# Side-chain substitutions in a minibinder against Clostridium flavodoxin

The target is flavodoxin from Clostridium, a small flavin-containing electron carrier. The binding site consists of a helical stretch and neighbouring loops, and the binder is a helical protein of 67 residues.

Target sequence: MEDKKVLVVYYSRTGTTKDVSKIIKEKLRCSVEEIHDAKNRQGIVGYIKAGREGFKKSMTVIKPIKKDPSMYDLVIIGTPVWAAHISPAIRTYIHENRQKFKNVALFSTQKGSSSNMVYKDVVELIGKIPIATLKLHSKDFKENNYMNKIQDFLKEISVKING

Starting binder: NNMTKQERDDFKGQQVIDAIERYAVDNGISLDDAFEIVFDFTKSEIEAFAKDYGLEFLLPHIIEALL

Backbone model:
């Protein structure tokens, strides 16, 4: 990854996805952009509505992006999992920029350990296979497994992008 | 317990999502069909669902979110 330009793009409602994005930024010394959802996502009601919108594959209104993804060799996309799906903010971001991605990698954060549709959602939107994927569950944070999983994810990226 | 208020709220919201997964199993339907059914419930159906799945403590939140 030494000669590759990398961008981490994420949406985070509660900070978990943001914390993972910060770790990746520090380890890769790369650019980061947070995607901002204009809708209020706070509280229990916000969580349930977010699940409904995730399930329905809804778009939302996002604030203008500042970093052009076409300027990067790799975009690492981070999203919380809402009712098994990517967040509406990340869905909107990918849809609006789908023609601009060279290589992509994915990470997701979720509360439970249920299977999810994050990989399928992203592939359907951009028509590209992510070079690596990472799923983080609440258990990974409680047991301090998450750092090892992030390190393995970045090793996989490094192998794939250089090969 | 070092969870933030938002993390506690999210845990409670996730219990609603988990109950929809159980609803799918209990009714012998796909998870997608269960989400579609539950997210379109009337108020009385929401009340019955909450009672059946031990979510009465969240009933006002479920009503506000879905109606």
């Amino acid at each position: 990854m030494e000669d590759k330009k990398v961008l981490v793009v994420y949406y985070s409602r509660t900070g978990t996805t943001k914390d993972v994005s910060k770790i990746i930024k520090e380890k890769l010394r790369c650019s980061v952009e947070e995607i901002h959802d204009a809708k209020n996502r706070q509280g229990i009601v916000g969580y349930i509505k977010a699940g409904r919108e995730g399930f329905k594959k809804s778009m939302t209104v996002i604030k203008p992006i500042k970093k052009d993804p076409s300027m990067y060799d790799l975009v690492i996309i981070g999203t919380p999992v809402w009712a098994a799906h990517i967040s509406p903010a990340i869905r909107t971001y990918i849809h609006e920029n789908r023609q601009k991605f060279k290589n992509v990698a994915l990470f997701s954060t979720q509360k439970g350990s249920s299977s999810n549709m994050v990989y399928k959602d992203v592939v359907e939107l951009i028509g590209k296979i992510p070079i690596a994927t990472l799923k983080l569950h609440s258990k990974d944070f409680k047991e301090n497994n998450y750092m090892n999983k992030i390190q393995d994810f970045l090793k996989e990226i490094s192998v794939k992008i250089n090969g | 317990n070092n969870m933030t208020k938002q993390e506690r709220d999210d845990f409670k919201g996730q219990q609603v999502i988990d109950a929809i997964e159980r609803y799918a199993v209990d009714n012998g339907i796909s998870l997608d069909d269960a989400f579609e059914i539950v997210f379109d419930f009337t108020k009385s159906e929401i009340e019955a669902f909450a009672k059946d799945y031990g979510l009465e403590f969240l009933l006002p939140h479920i009503i506000e979110a879905l109606l």

All structures and binding effects described here are computed predictions, not experimental observations. Each round alters the working design, meaning the best binder so far, and is compared with it. Substitutions are always in the binder.

## Binder helix 1 and its surroundings

Round 1 makes I17M, at an isoleucine that only grazes target Y47, G51 and A83. Predicted affinity increases, and I17M enters the working design. The methionine rests against target I48, probably because its longer, unbranched chain reaches a nonpolar surface that isoleucine misses.

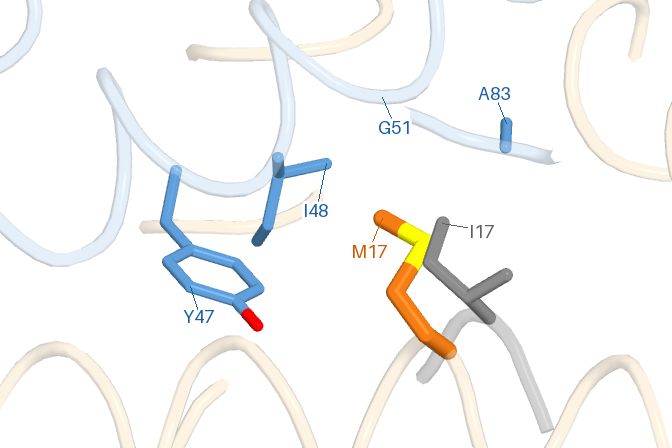
Substitution I17M near target Y47, I48, G51 and A83, with the old side chain in gray, the new one in orange and target residues in blue. The close-ups each come from a single predicted structure, whose polar contacts are dashed; the discussion ignores those that don't recur across predictions.

Round 2 combines Q6M, G13L and L66E. The original residues make only slight contact: Q6 with target R13, T14 and Q42, G13 with target I44, Y47 and I48, and L66 with target I48 and R52. The variant is far inferior by the score and is discarded. It has no reliable modelled placement. A charge at position 66, close to nonpolar I48, could be costly, but no substitution can be singled out.

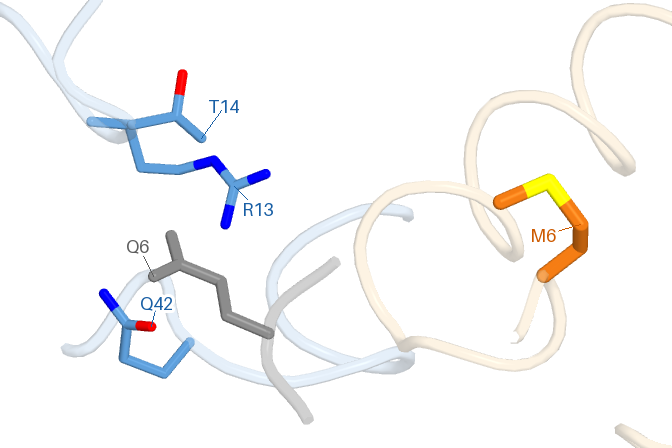
Q6M near target R13, T14 and Q42, with the variant overlaid on the earlier design's pose.

Round 3 introduces K12A, Q14I and E64K. K12 lies against target I44, Q14 contacts and hydrogen-bonds to target Y47, and E64 touches target V45. Together the changes are expected to hurt, so none is kept. Each new residue retains its neighbour and binder L66 gains contact with I48, but isoleucine cannot form the hydrogen bond. That loss or the shorter side chain at 12 may contribute.

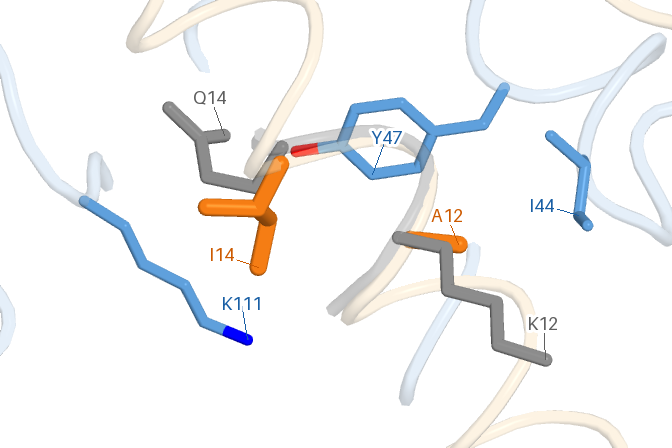
Q14I and K12A beside target I44, Y47 and K111.

## The aromatic side chains of helix 2 and nearby positions

Round 4 tests D9N, F39Y and I62F. D9 meets target G43 and I44, while I62 brushes target I48. F39 lies across target G51, R52 and F55, and its backbone hydrogen-bonds to R52. The modelled interaction gets weaker, and the set is dropped. The substituted positions keep their contacts, but binder L58 loses I44. The bulkier residue at 62 might displace helix 4, although its effect is not isolated.

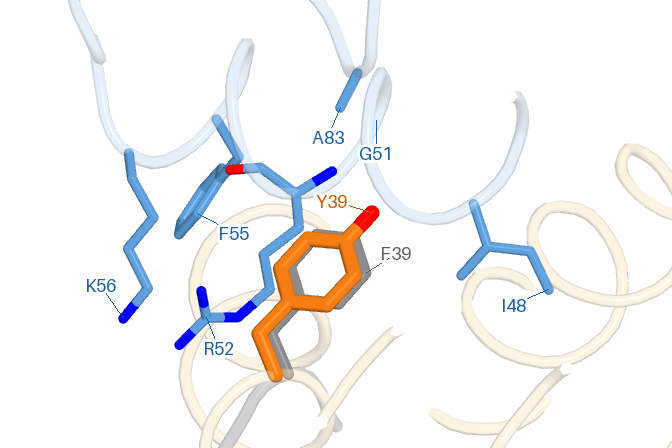
F39Y among target I48, G51, R52, F55, K56 and A83.

In round 5, the substitutions are F35A, F39M and L58A. F35 contacts target F55 and A83, F39 spans target G51, R52 and F55, and L58 leans on target I44. Predicted affinity decreases sharply, and the working design stands. No dependable complex emerges, plausibly because two rings and a leucine supply much of the nonpolar surface that positions the binder.

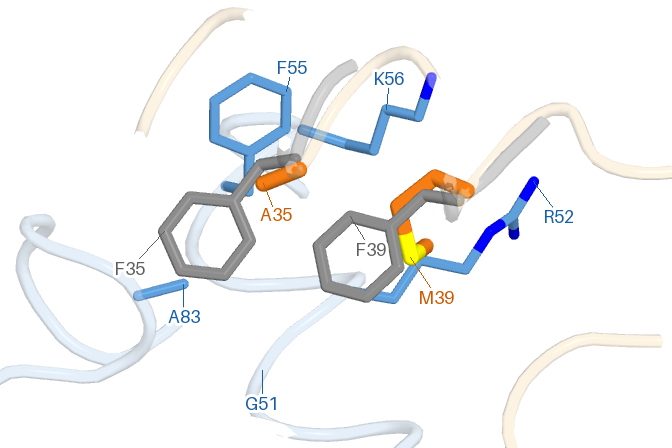
F39M and F35A near target G51, R52, F55, K56 and A83, with the variant superimposed on the earlier design's pose.

Round 6 brings together G13Y, E36S and E64K. G13 skims target I44, Y47 and I48, E36 touches target F55, and E64 touches target V45. The score is essentially unchanged, and the variant is not adopted. Y13 reaches target Y47, I48 and G51, while S36 and K64 keep their partners. Binder Q14 leaves Y47 for target K111, and binder D10 trades its salt bridge with target R13 for one with K111, also touching target T14. Gains and losses may cancel.

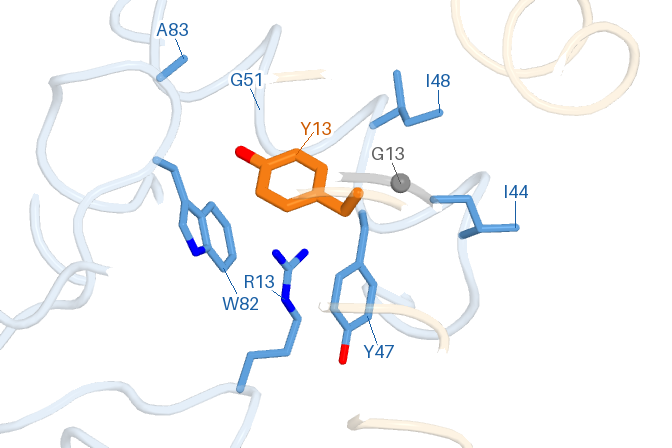
G13Y amid target R13, I44, Y47, I48, G51, W82 and A83.

Round 7 makes F39Q alone, replacing the ring that covers target G51, R52 and F55. The variant is inferior by the score, so F39 stays. Glutamine contacts only target K56. Binder A65 gains a backbone hydrogen bond to R52 but loses target V45, binder M17 loses target I48, and the salt bridge from binder D40 to K56 disappears. A flat, nonpolar ring seems to suit the surface over the target's glycine better than a polar amide does.

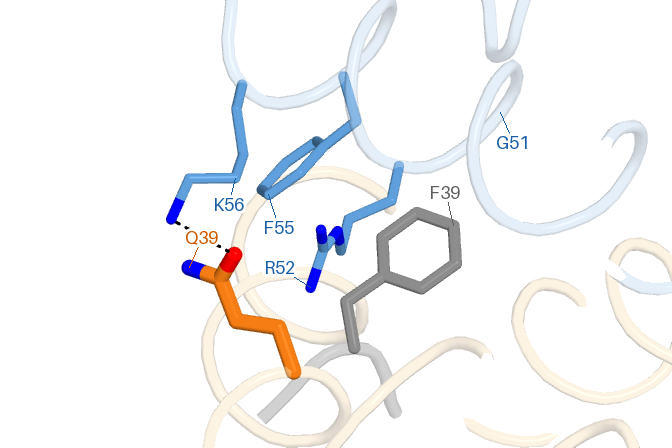
F39Q beside target G51, R52, F55 and K56.

## Helix 4 and the interface rim

The substitution in round 8 is A65M, where alanine sits against target V45 and I48. It is expected to hurt considerably and is rejected. Methionine touches the same residues, so the contacts alone do not explain the result. The space may be too tight for a long side chain.

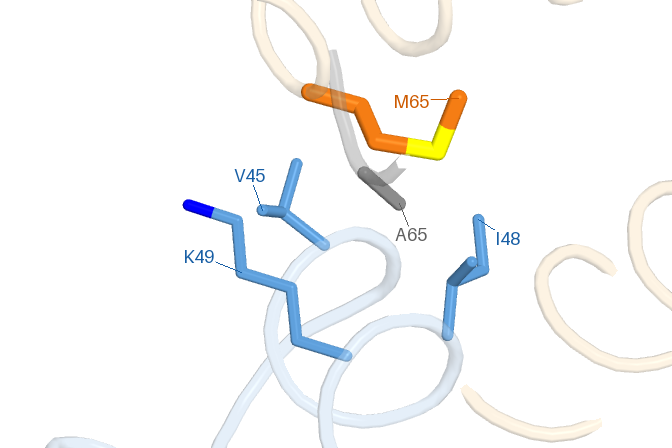
A65M next to target V45, I48 and K49.

Round 9 applies Q15L, E36F and E64K. Q15 has no persistent partner on the target, E36 meets target F55, and E64 meets target V45. Predicted affinity holds level, and nothing is carried forward. L15 remains out of contact, while F36 and K64 keep the same neighbours. Positions 36 and 64 appear to accept very different chemistry.

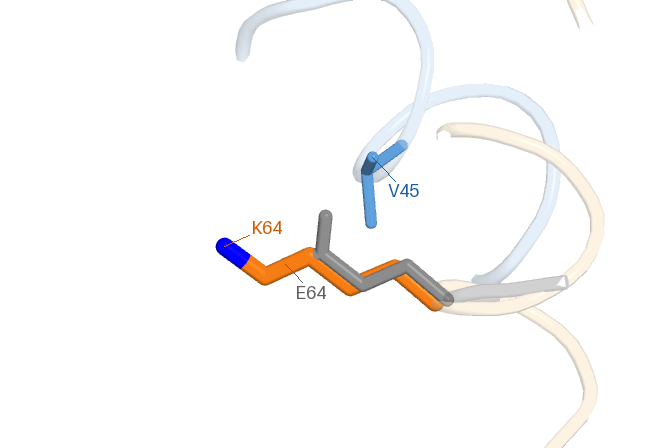
E64K beside target V45.

Round 10 combines Q6E, Q14W and E64W. Q6 lies at the fringe of target R13, T14 and Q42, Q14 hydrogen-bonds to target Y47, and E64 contacts target V45. The modelled interaction is about as strong as before, leaving the working design in place. W14 touches Y47 and target K111 without the hydrogen bond, W64 stays on V45, and E6 remains marginal. Binder D10 adds contact with R13 and a hydrogen bond to T14, while binder D40 loses its salt bridge to target K56. These exchanges may offset one another.

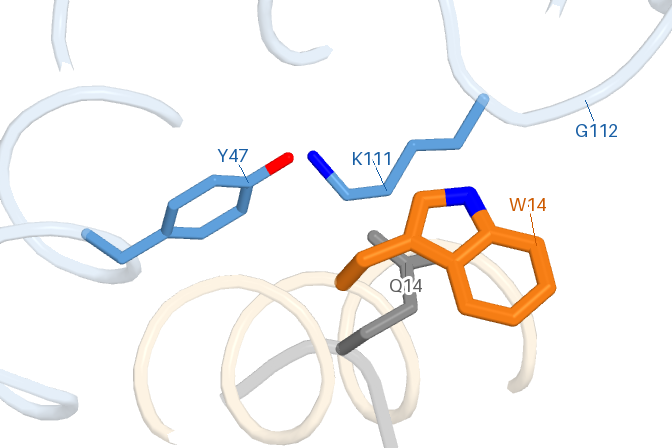
Q14W near target Y47, K111 and G112.

Round 11 tests Q6L, F35Y and L66T. Q6 grazes target R13, T14 and Q42, F35 rests on target F55 and A83, and L66 lightly meets target I48 and R52. The set is expected neither to help nor to hurt, and is not retained. Y35 preserves the ring's contacts, which may explain the tolerance, and L6 and T66 stay peripheral. Binder M17 shifts from I48 to target Y47, and binder F39 loses its backbone hydrogen bond to R52.

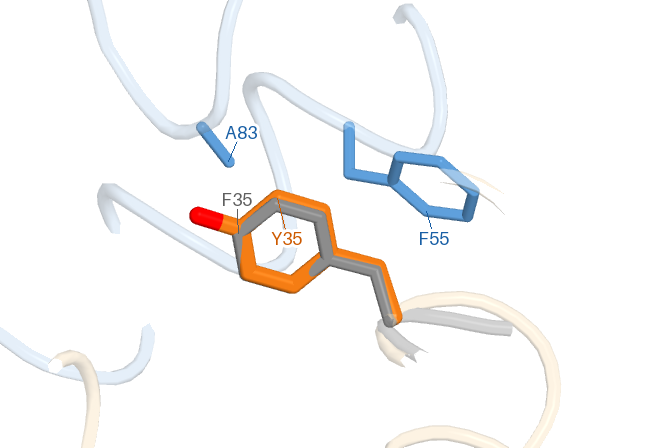
F35Y beside target F55 and A83.

## The patch around target F55

Round 12 introduces D32S, F35R and E36K. All three original residues touch target F55, and F35 also reaches target A83. Predicted affinity increases substantially, and all three substitutions join the working design. R35 and K36 keep their predecessors' contacts, while S32 draws back from F55. Long basic side chains can lay their methylene groups against an aromatic ring and may add cation–π attraction. Removing two acids could also suit a protein family that is typically acidic. The contacts do not show which change matters most.

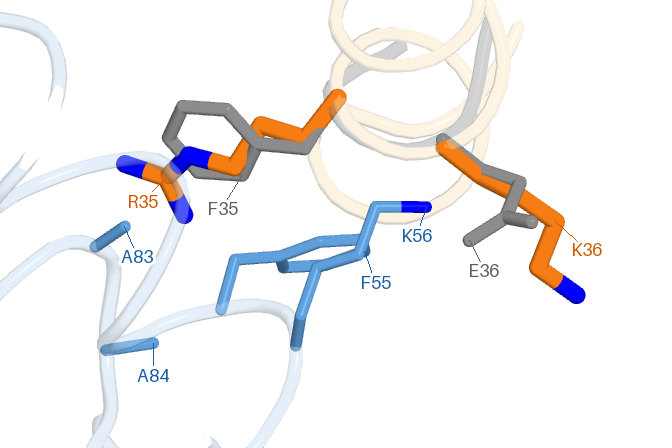
F35R and E36K near target F55, K56, A83 and A84.

Round 13 makes R35S, shortening the side chain that touches target F55 and A83. The modelled interaction gets much weaker, so arginine remains. Serine still meets F55 but no longer reaches A83. Since phenylalanine, tyrosine and arginine all contact both, the position probably needs enough size to bridge them.

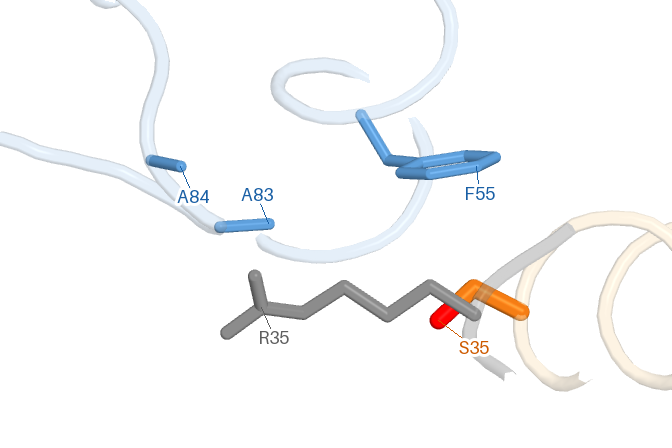
R35S with target F55, A83 and A84.

## Around target I48 and the adjoining loops

Round 14 examines A65S, at the alanine facing target V45 and I48. The score shows little difference, and alanine is retained. Serine keeps I48 but loses V45. Taken with A65M, this suggests that small size matters more here than strictly nonpolar character.

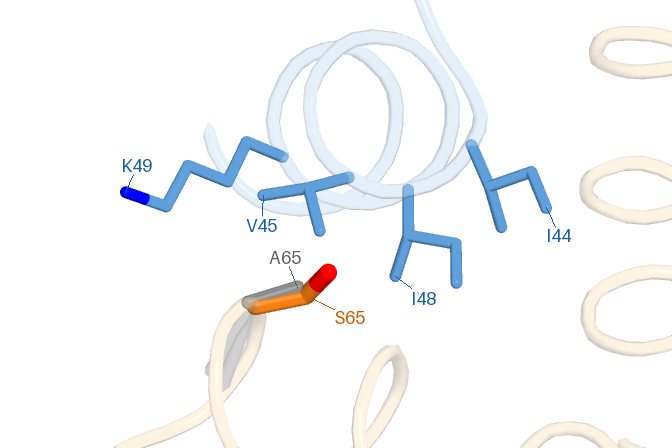
A65S near target I44, V45, I48 and K49.

Round 15 makes I62E, at a residue in only faint contact with target I48. The variant is far inferior by the score and is set aside. Its position on the target cannot be modelled reliably. I62 may support the binder's own core beside the interface, where a buried charge would be disruptive.

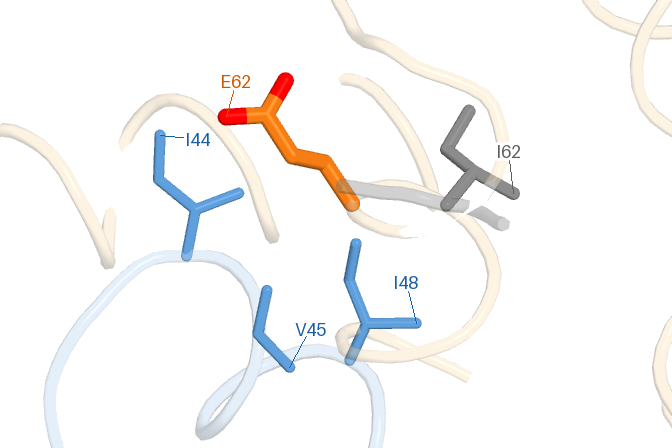
I62E near target I44, V45 and I48, with the variant overlaid on the earlier design's pose.

Round 16 combines Q14Y, M17F and R35F. Q14 hydrogen-bonds to target Y47, M17 contacts target I48, and R35 bridges target F55 and A83. Predicted affinity decreases steeply, and none is kept. Y14 touches Y47 and target K111 without the hydrogen bond, F17 meets Y47, I48 and target G51, and F35 keeps both partners. New hydrogen bonds join binder Q6 to the backbone of target R13, and the backbone of binder L66 to target R52. The added contacts do not account for the decline, which might reflect crowding or the loss of arginine's charge.

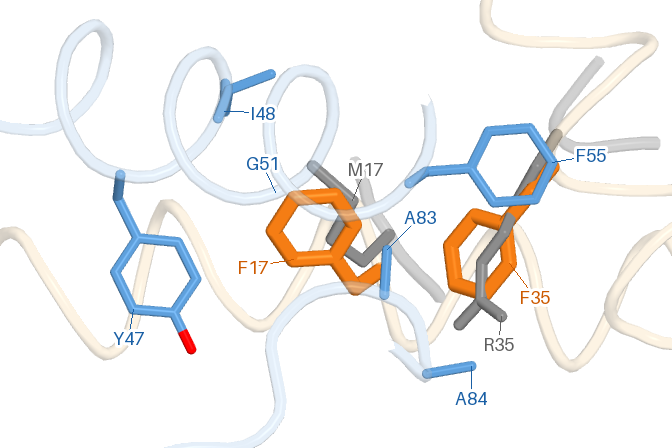
M17F and R35F among target Y47, I48, G51, F55, A83 and A84.

Round 17 makes Q6N, where glutamine skims target T14 and Q42. The modelled interaction scarcely changes, and Q6 stays. Asparagine brushes only Q42, consistent with a peripheral position that contributes little.

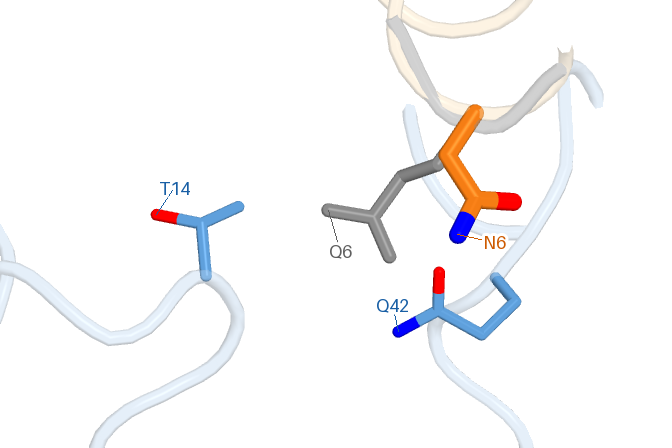
Q6N near target T14 and Q42.

## The interface as a whole

The best design is the one from round 12, carrying I17M, D32S, F35R and E36K. It is far superior to the starting binder by the score, and its interface is predicted with confidence.

Final binder: NNMTKQERDDFKGQQVMDAIERYAVDNGISLSDARKIVFDFTKSEIEAFAKDYGLEFLLPHIIEALL

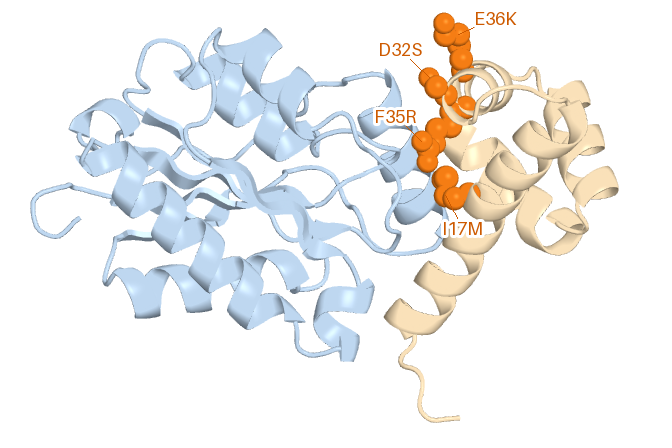
The final complex, with the target in pale blue, the binder in pale orange and side chains that differ from the start as orange spheres.

The predictions favor nonpolar coverage of the target's I44, V45 and I48, supplied by binder V16, M17, L58 and A65 along with K12 and H61. Methionine is preferred to isoleucine at 17, position 65 should stay small, and isoleucine suits position 62. Over target G51, R52 and F55, they favor phenylalanine at 39. Position 35 needs a large side chain spanning target F55 and A83, and the best combination tested is R35 with S32 and K36.

Polar contacts border this surface, joining binder D10 to target R13, binder Q14 to target Y47, and binder D40 to target K56, although each can be lost in a variant with little net predicted change. Binder positions 6 and 64 appear permissive. The predictions argue against a long side chain at 65, an acid at 62, glutamine at 39 and a short residue at 35, and they do not reward added aromatic bulk merely for making more contacts.